The target is a DUF4325 domain-containing protein from Neisseriales.

Target sequence: MVTISVASKVKEAYTYENGRTVFNAINNEFEKGNDVELSFDGFTVIPSSFANGCFVVLLEKYGFDRIKQNLKIIHSTKQINQMIKSRLEFENVRINQM

Starting antibody Fv, with heavy (HC) and light (LC) chains each numbered sequentially: VH: EVQLVESGGGLVKPGGSLKLSCTASGFTFSSYNMSWVRQTPEKRLEWVAFISKSGSSTYYPDTVKGRFTISRDNAENTLYLQMSSLKSEDTAIYYCARVKSRKMDYWGLGTTLTVSS VL: DIQMTQSPSSLSASLGGRVTITCKASQDINSRIAWYQHKPGKGPRLLIHYAFLLQPGIPSRFSGSGSGRDYSFSISNLEPEDVATYYCLQVYEGYSFGAGTKLELK

The two are predicted to dock like this:
């Protein structure tokens, strides 16, 4: 289990590209076979653009079950958790349809 | 290893009918959506049918809707394409493809349909 | 229907070189694009999905990029086994293939 701090990777958690930077950090650990704890310490909100660049890309690469089992969100807020959950659930439904 | 083997291709006159089969092995067939794609003599690839893993949903482009029917038998690990009212433009190599997250990740070698007078 | 305009239709390149193929969608497809390699007598092989994500076992000399309507696919350090026809596929709404690009070695 490796802990990654969002604040250590990006100064702001707003843009799609900020999300992609954090995606790359998570992906590097997943490719080594490590589980990841992702810390949102220092942040209270994220927009959908950040979630798209990070978590939706992870969903596209690994699938929903792999994310649920191998990624844990810590030091988070209700808004951040809800944004991640809603974006993953919406995209997971779309991916499993035509 | 994933294997998809198409069969049932041949020569058919315009207006005729033909049923293609695709036998799957090396994976849990009932867990995957499936698709048929054809390659025309001009080397274009065209999607022709999609079926959900349970068989409950099917989709077709307008070019074949009403003439082609995709079906599956999950107990026999077999995908089907029933084609009717065949036209010369249906002449193609037909591929069966496994679908994962909307992308066709494994394909068979194809079976050839020729529609000619 | 989403149309995919793929170019060029053919190209010739030297061993060890680099090539780039493009696809332009008739509307924004939000990176829902895949790239396939097709050799005679075989089924198409998925190389890249979601514009830039390599399939397992695909060499890193294959790459993809782009966003919106405009997407690119590149092969670096060309090898003899790369002789094939390459297709893009949008998976955003239905399925639409590009017309293909035939790659030859000089």
């Amino acid at each position: 289990m490796v802990t990654i701090s969002v604040a250590s990777k990006v100064k702001e958690a707003y843009t799609y590209e900020n999300g992609r930077t954090v995606f790359n950090a998570i992906n590097n650990e997943f490719e080594k076979g490590n589980d990841v704890e992702l810390s949102f310490d220092g942040f209270t909100v994220i927009p959908s653009s950040f979630a798209n660049g990070c978590f939706v890309v992870l969903l596209e690469k690994y699938g929903f079950d792999r994310i649920k089992q191998n990624l844990k969100i810590i030091h988070s807020t209700k808004q951040i958790n809800q944004m991640i959950k809603s974006r993953l659930e919406f995209e997971n439904v779309r991916i499993n349809q035509m | 290893e994933v294997q998809l083997v198409e069969s049932g291709g041949g020569l058919v006159k315009p207006g005729g009918s033909l049923k293609l089969s695709c036998t799957a092995s090396g994976f849990t067939f009932s867990s995957y959506n499936m698709s048929w794609v054809r390659q025309t003599p001009e080397k274009r690839l065209e999607w022709v049918a999609f079926i959900s893993k349970s068989g409950s949903s099917t989709y077709y482009p307008d070019t074949v809707k009403g003439r082609f029917t995709i079906s599956r038998d999950n107990a026999e690990n077999t995908l089907y394409l029933q084609m009717s009212s065949l036209k010369s433009e249906d002449t193609a190599i037909y591929y069966c493809a496994r679908v994962k997250s909307r992308k066709m990740d494994y394909w068979g070698l194809g079976t050839t349909l020729t529609v000619s007078s | 229907d989403i149309q995919m305009t793929q170019s060029p239709s053919s190209l010739s390149a030297s061993l060890g070189g680099r090539v780039t193929i493009t696809c332009k969608a008739s509307q924004d497809i939000n990176s829902r694009i895949a790239w396939y390699q097709h050799k005679p007598g075989k089924g198409p092989r998925l190389l890249i999905h979601y514009a830039f994500l390599l399939q397992p076992g695909i060499p890193s000399r294959f790459s993809g990029s782009g966003s919106g309507r405009d997407y690119s696919f590149s092969i670096s350090n060309l090898e003899p086994e790369d002789v094939a026809t390459y297709y893009c596929l949008q998976v955003y709404e239905g399925y639409s293939f590009g017309a293909g690009t035939k790659l030859e070695l000089k």

All structures and binding outcomes here come from prediction rather than measurement.

## Candidate 1

What does HC S101R do in CDR-H3?

Result: The candidate is predicted to bind more tightly. Serine only grazes target I95, whereas arginine rests against target I95 and G63 and hydrogen bonds to the backbone of target K61. Its length and polar tip probably let it reach groups that serine cannot. This becomes the parent sequence, the design that the next substitution builds on.

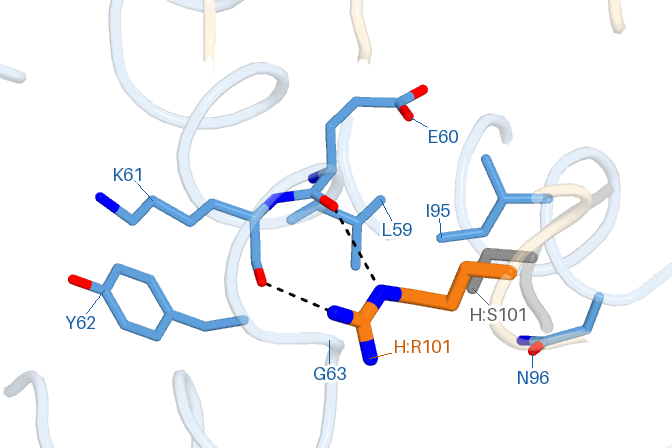
HC S101R near target K61, G63 and I95, with the old side chain gray, the new one orange and target residues blue. Each close-up shows one of several predicted models, with close polar atoms joined by dashes; the description keeps to bonds found in a majority of the models.

## Candidate 2

How does HC R101T fare at the same position?

Result: It ranks lower. Threonine still meets target I95 but seems too short to keep the contact with target G63 or the bond to the target K61 backbone. HC R102 also loses touch with target M98. Arginine stays.

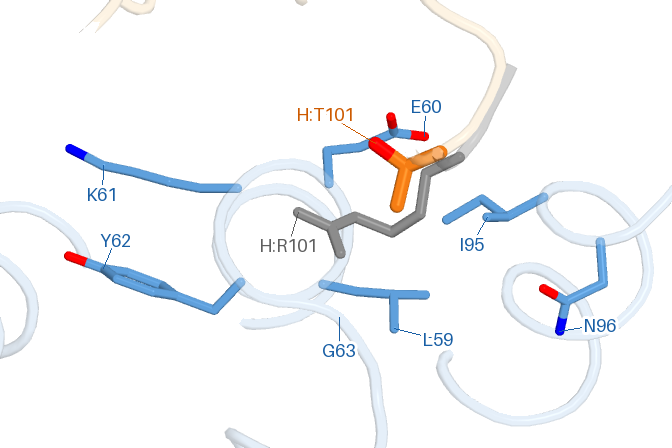
HC R101T beside target K61, G63 and I95.

## Candidate 3

What follows from LC S31Y in CDR-L1?

Result: The substitution is expected to enhance affinity. Serine has no lasting contact with the target, while tyrosine lies against target Y16. The new contact between aromatic residues is the likely benefit, and it comes despite HC R102 losing touch with target M98. LC Y31 joins the parent sequence.

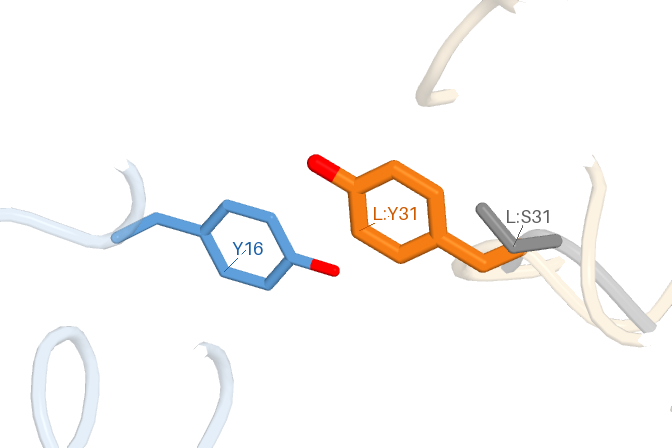
LC S31Y next to target Y16.

## Candidate 4

What happens with LC F52M and LC L53I together in CDR-L2?

Result: The candidate is predicted to bind much more weakly. Methionine touches target R20 and V57, as phenylalanine does. LC L53 nestles against target F23, V57 and K61, but isoleucine keeps only K61. Branching closer to the backbone may spoil the fit, though the missing aromatic ring could also matter. Neither substitution is kept.

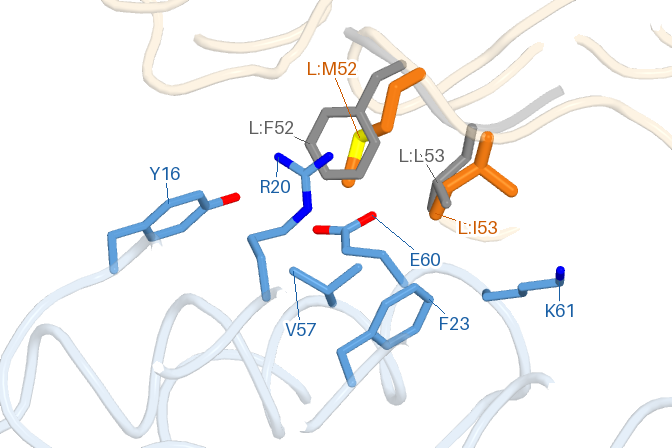
LC F52M and LC L53I with target R20, F23, V57 and K61.

## Candidate 5

How does the same pair respond to LC F52N and LC L53N?

Result: This candidate is far less likely to bind, by the model. Both asparagines hydrogen bond to target R20, but the pair's packing against target R20, F23, V57 and K61 disappears. Elsewhere, HC R101 adds a bond to the target E60 backbone and HC R102 regains target M98. Small polar groups appear to be a poor trade for covering this partly hydrophobic patch, and the parent sequence stands.

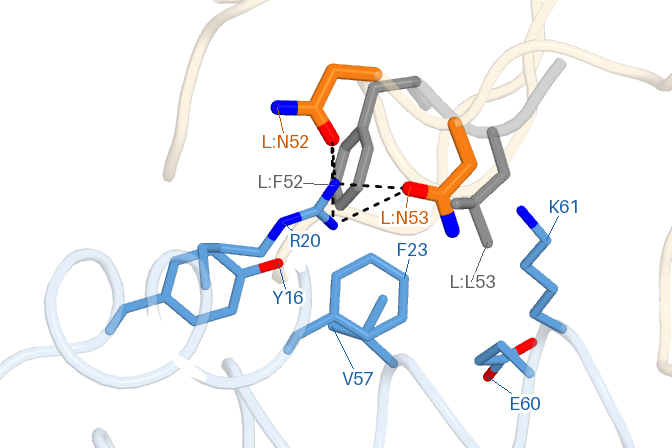
LC F52N and LC L53N with target R20, F23, V57 and K61.

## Candidate 6

What is the effect of HC R101I in CDR-H3?

Result: It is expected to reduce affinity. Isoleucine touches target E60 and I95 but gives up target G63, and its side chain cannot hydrogen bond to the target K61 backbone. Together with the threonine result, this suggests the site rewards reach and a hydrogen bond donor. Arginine is retained.

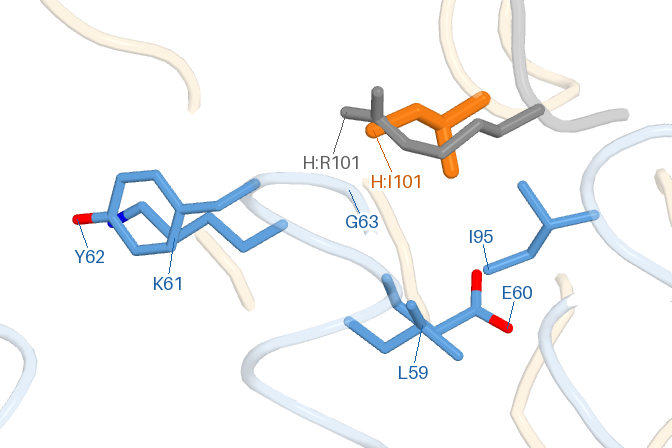
HC R101I among target E60, K61, G63 and I95.

## Candidate 7

What do HC N33H in CDR-H1 and LC F52Y in CDR-L2 do together?

Result: The candidate ranks higher. Asparagine only skims target N96, whereas histidine hydrogen bonds to its backbone and leans on target M98. Tyrosine preserves phenylalanine's contacts with target R20 and V57 and adds a hydrogen bond to target Y16, as does the neighboring LC Y50.

Around target M98, HC W47 loses contact, while HC R102 resumes packing and now makes its hydrogen bond backbone to backbone. Both new rings combine packing with hydrogen bonding, so either could account for the gain. Both are carried forward.

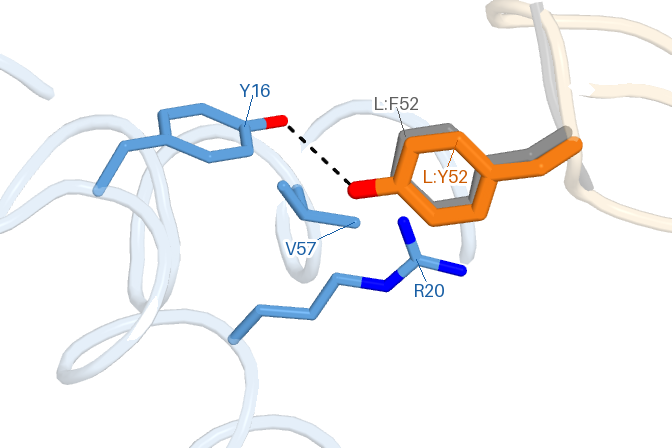
LC F52Y with target Y16, R20 and V57.

## Candidate 8

How do HC V99I and HC K103R affect CDR-H3?

Result: Binding is predicted to be weaker. Isoleucine loses valine's faint contact with target M98. Arginine hydrogen bonds to the backbone of target E60, a residue that lysine only brushes, and HC R101 bonds there too.

At target M98, HC H33 loses contact, HC W47 returns, and HC R102 reverts to its earlier kind of hydrogen bond. LC L53 also loses target K61. The bulkier pair may unsettle its neighbors, and the parent sequence is unchanged.

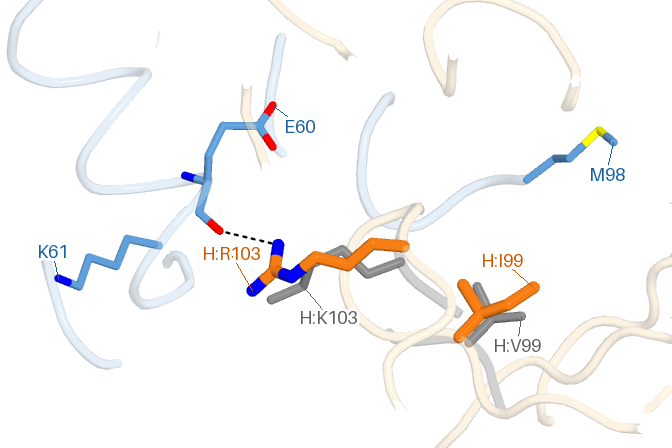
HC V99I and HC K103R with target E60, K61 and M98.

## Candidate 9

What comes of LC Y50E in CDR-L2 with LC Y92P in CDR-L3?

Result: The pair is expected to reduce affinity sharply, and the antibody adopts a different pose. LC Y50 hydrogen bonds to target Y16 and covers target V57 and E60, whereas glutamate holds no stable contact. LC Y92 only grazes target R94, and in the new pose the proline backbone bonds to target R87. Repulsion between glutamate and target E60 is plausible, but proline could also reshape its loop. Both are dropped.

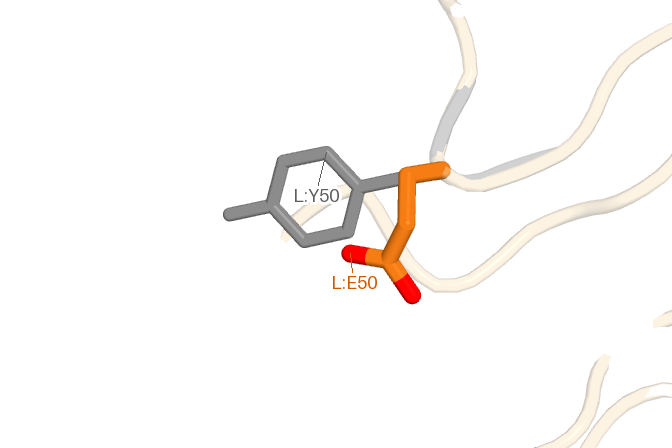
LC Y50E, with the parent binder overlaid on the candidate's pose and no target residue near enough to draw.

## Candidate 10

What happens when HC R101I is combined with LC Y52L and the framework substitution LC H49K?

Result: The candidate ranks far lower, and the model cannot place it reliably, so its contacts are unknown. The substitutions remove the arginine that bonds to the target K61 backbone and the tyrosine that bonds to target Y16. They also replace a histidine at the fringe of target E60 and K61. HC R101I was unfavorable alone in an earlier parent sequence, but its share here is unclear. None is kept.

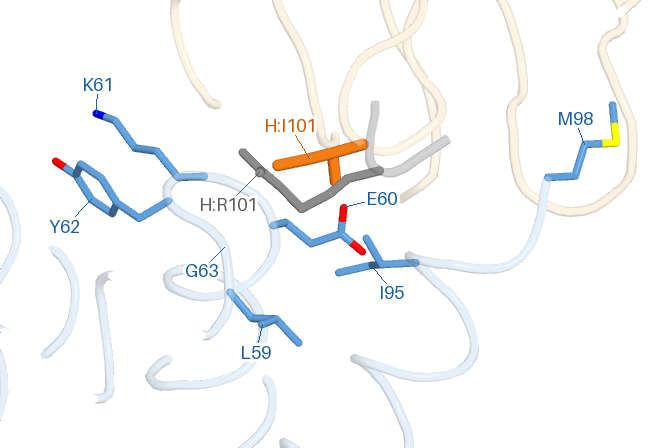
HC R101I with target E60, K61, G63 and I95.

## Candidate 11

How does LC E93S fare in CDR-L3?

Result: Predicted affinity is essentially unchanged. Neither glutamate nor serine makes sustained contact with the target, which probably explains why removing the charge matters so little. The parent sequence keeps glutamate.

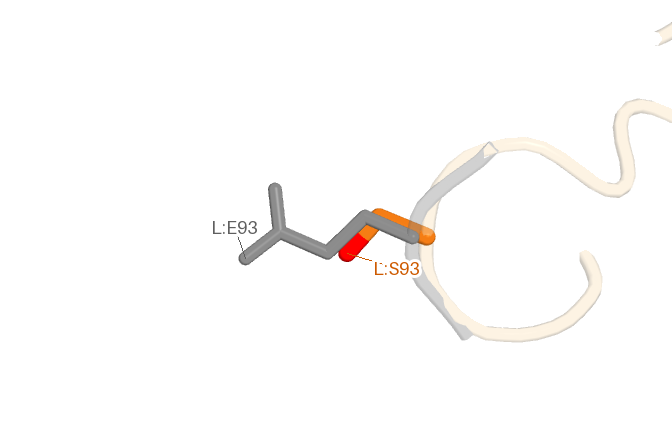
LC E93S, with no target residue close enough to show.

## Candidate 12

What does HC K103R do on its own?

Result: It is less likely to bind, by the model. Arginine again replaces lysine's glancing contact with a hydrogen bond to the target E60 backbone, and HC R101 gains one as well. These contacts do not explain the decline, but the result shows that HC V99I is not needed to produce one. Lysine stays.

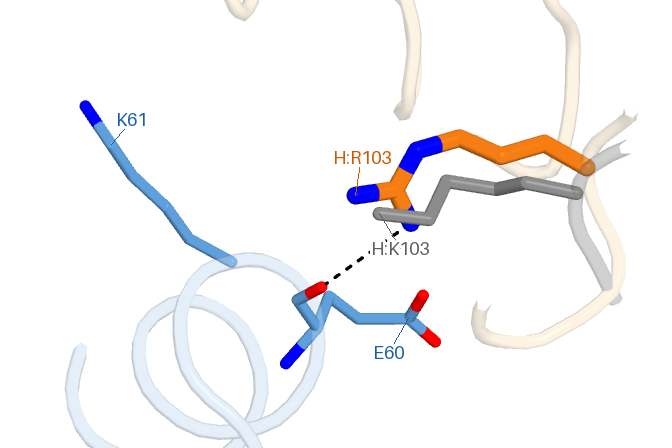
HC K103R near target E60 and K61.

## Candidate 13

What is the combined effect of HC S57K in CDR-H2, LC H49Q in the framework and LC V91T in CDR-L3?

Result: The candidate is predicted to bind more tightly, although the substituted positions show little change in contacts. HC position 57 remains clear of the target, LC position 49 still skims target E60 and K61, and LC position 91 still skims target R94.

The gains lie elsewhere: HC R101 bonds to the target E60 backbone and touches target Y62, while LC R32 settles against target R94. The effect may be indirect, and no single substitution can be credited. All three enter the parent sequence.

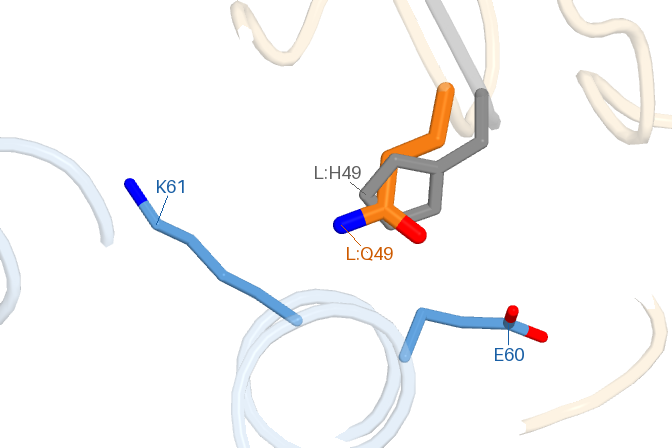
LC H49Q beside target E60 and K61.

## Candidate 14

How does HC R102Y fare in CDR-H3, facing target R94?

Result: It is expected to reduce affinity greatly. Tyrosine removes the close pairing of positive charges, hydrogen bonds to target R94, and still contacts target R94, I95 and M98. However, arginine's bonds to the backbones of target R94 and M98 are gone. HC H33 also loses its bond to target N96, and LC R32 its packing against target R94. This network seems worth more than relief from charge repulsion, and arginine remains.

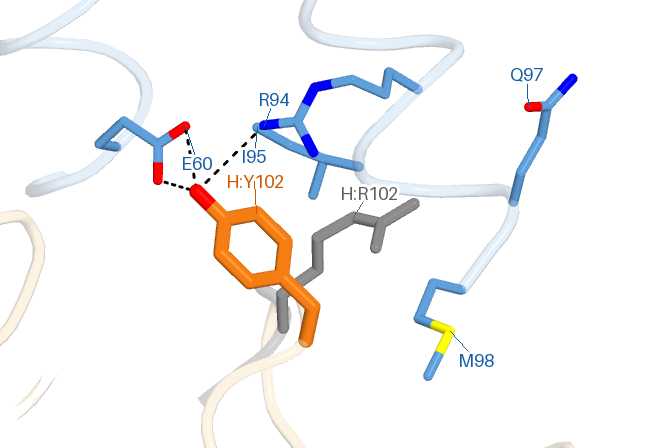
HC R102Y with target R94, I95 and M98.

## Candidate 15

What follows from LC R32W in CDR-L1 together with LC Y50F in CDR-L2?

Result: The candidate is much less likely to bind, by the model, which finds no trustworthy arrangement for the complex. In the parent sequence, LC R32 forms salt bridges with target E60 and E91, and LC Y50 hydrogen bonds to target Y16. Tryptophan lacks the charge and phenylalanine lacks the hydroxyl, so either loss could contribute. Both are discarded.

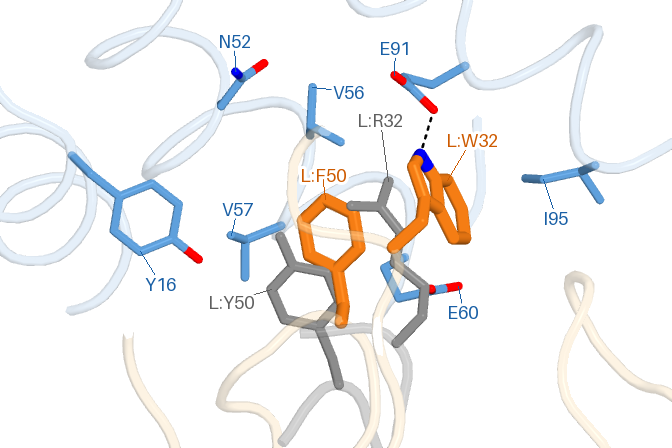
LC R32W and LC Y50F with target Y16, V57, E60 and E91.

## Candidate 16

What does HC Y59S do in CDR-H2?

Result: The candidate ranks about level with the parent sequence. Tyrosine only brushes target Q97 and M98, and serine makes no regular contact. The ring apparently contributes little here, and the substitution is not adopted.

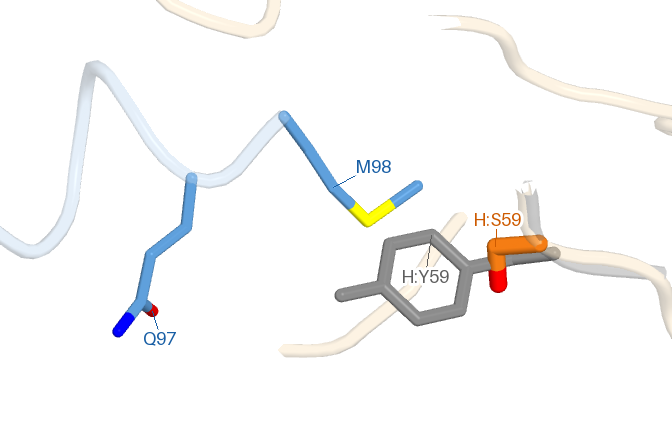
HC Y59S near target Q97 and M98.

## Candidate 17

How does HC Y59L fare at that position?

Result: Affinity is expected to stay about the same. Leucine makes fuller contact with target M98 than tyrosine does, while LC R32 loses its packing against target R94. Since serine is also neutral, this position seems tolerant of size and polarity. Tyrosine is retained.

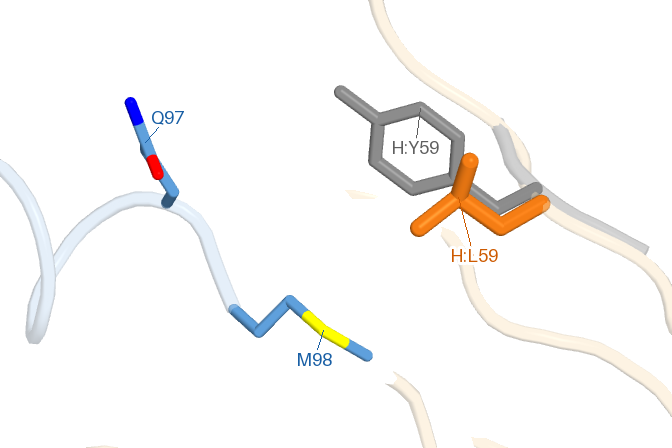
HC Y59L near target Q97 and M98.

## The final design

Candidate 13 is the best overall. It carries HC N33H, S57K and S101R, with LC S31Y, H49Q, F52Y and V91T. It ranks far higher than the starting design, and its interface is predicted with confidence.

Final sequence: VH: EVQLVESGGGLVKPGGSLKLSCTASGFTFSSYHMSWVRQTPEKRLEWVAFISKSGSKTYYPDTVKGRFTISRDNAENTLYLQMSSLKSEDTAIYYCARVKRRKMDYWGLGTTLTVSS VL: DIQMTQSPSSLSASLGGRVTITCKASQDINYRIAWYQHKPGKGPRLLIQYAYLLQPGIPSRFSGSGSGRDYSFSISNLEPEDVATYYCLQTYEGYSFGAGTKLELK

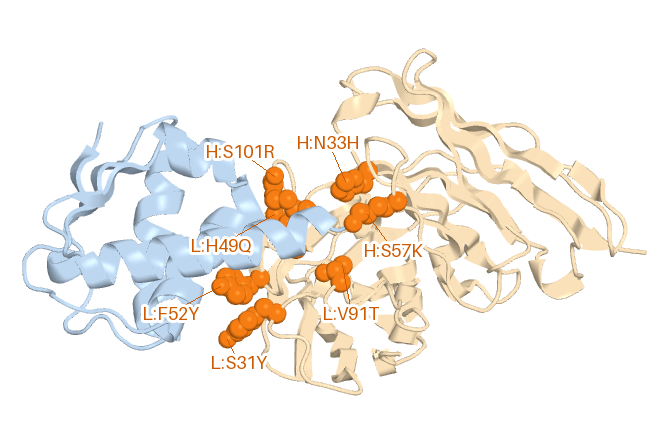
The whole final complex, with the target pale blue, the binder pale orange and side chains that differ from the start as orange spheres.

## What the predictions favor

On the heavy chain, the predictions favor side chains that hydrogen bond to the target's backbone while also packing against it. HC R101 bonds to target E60 and K61 and contacts target Y62, G63 and I95. HC R102 engages target R94, I95 and M98 despite the nearby positive charge. HC H33 bonds to target N96 and joins HC F50 and LC Y95 around target M98.

At the target's acidic residues, the preferred design supplies positive charge. LC R32 forms salt bridges with target E60 and E91, and HC K103 forms one with target E60 in the final model.

On the light chain, the predictions favor tyrosines at positions 31, 50 and 52 around target Y16, with LC L53 fitted against target F23, V57 and K61. Among these, only LC Y31 has support from a single substitution.

The predictions argue against threonine or isoleucine at HC 101, tyrosine at HC 102 and arginine at HC 103. They also disfavor combinations that strip aromatic and hydrophobic packing from CDR-L2 or replace LC R32 and LC Y50 together. HC 59 and LC 93 tolerate the changes tried. An added hydrogen bond does not ensure better predicted affinity, especially when it displaces existing packing.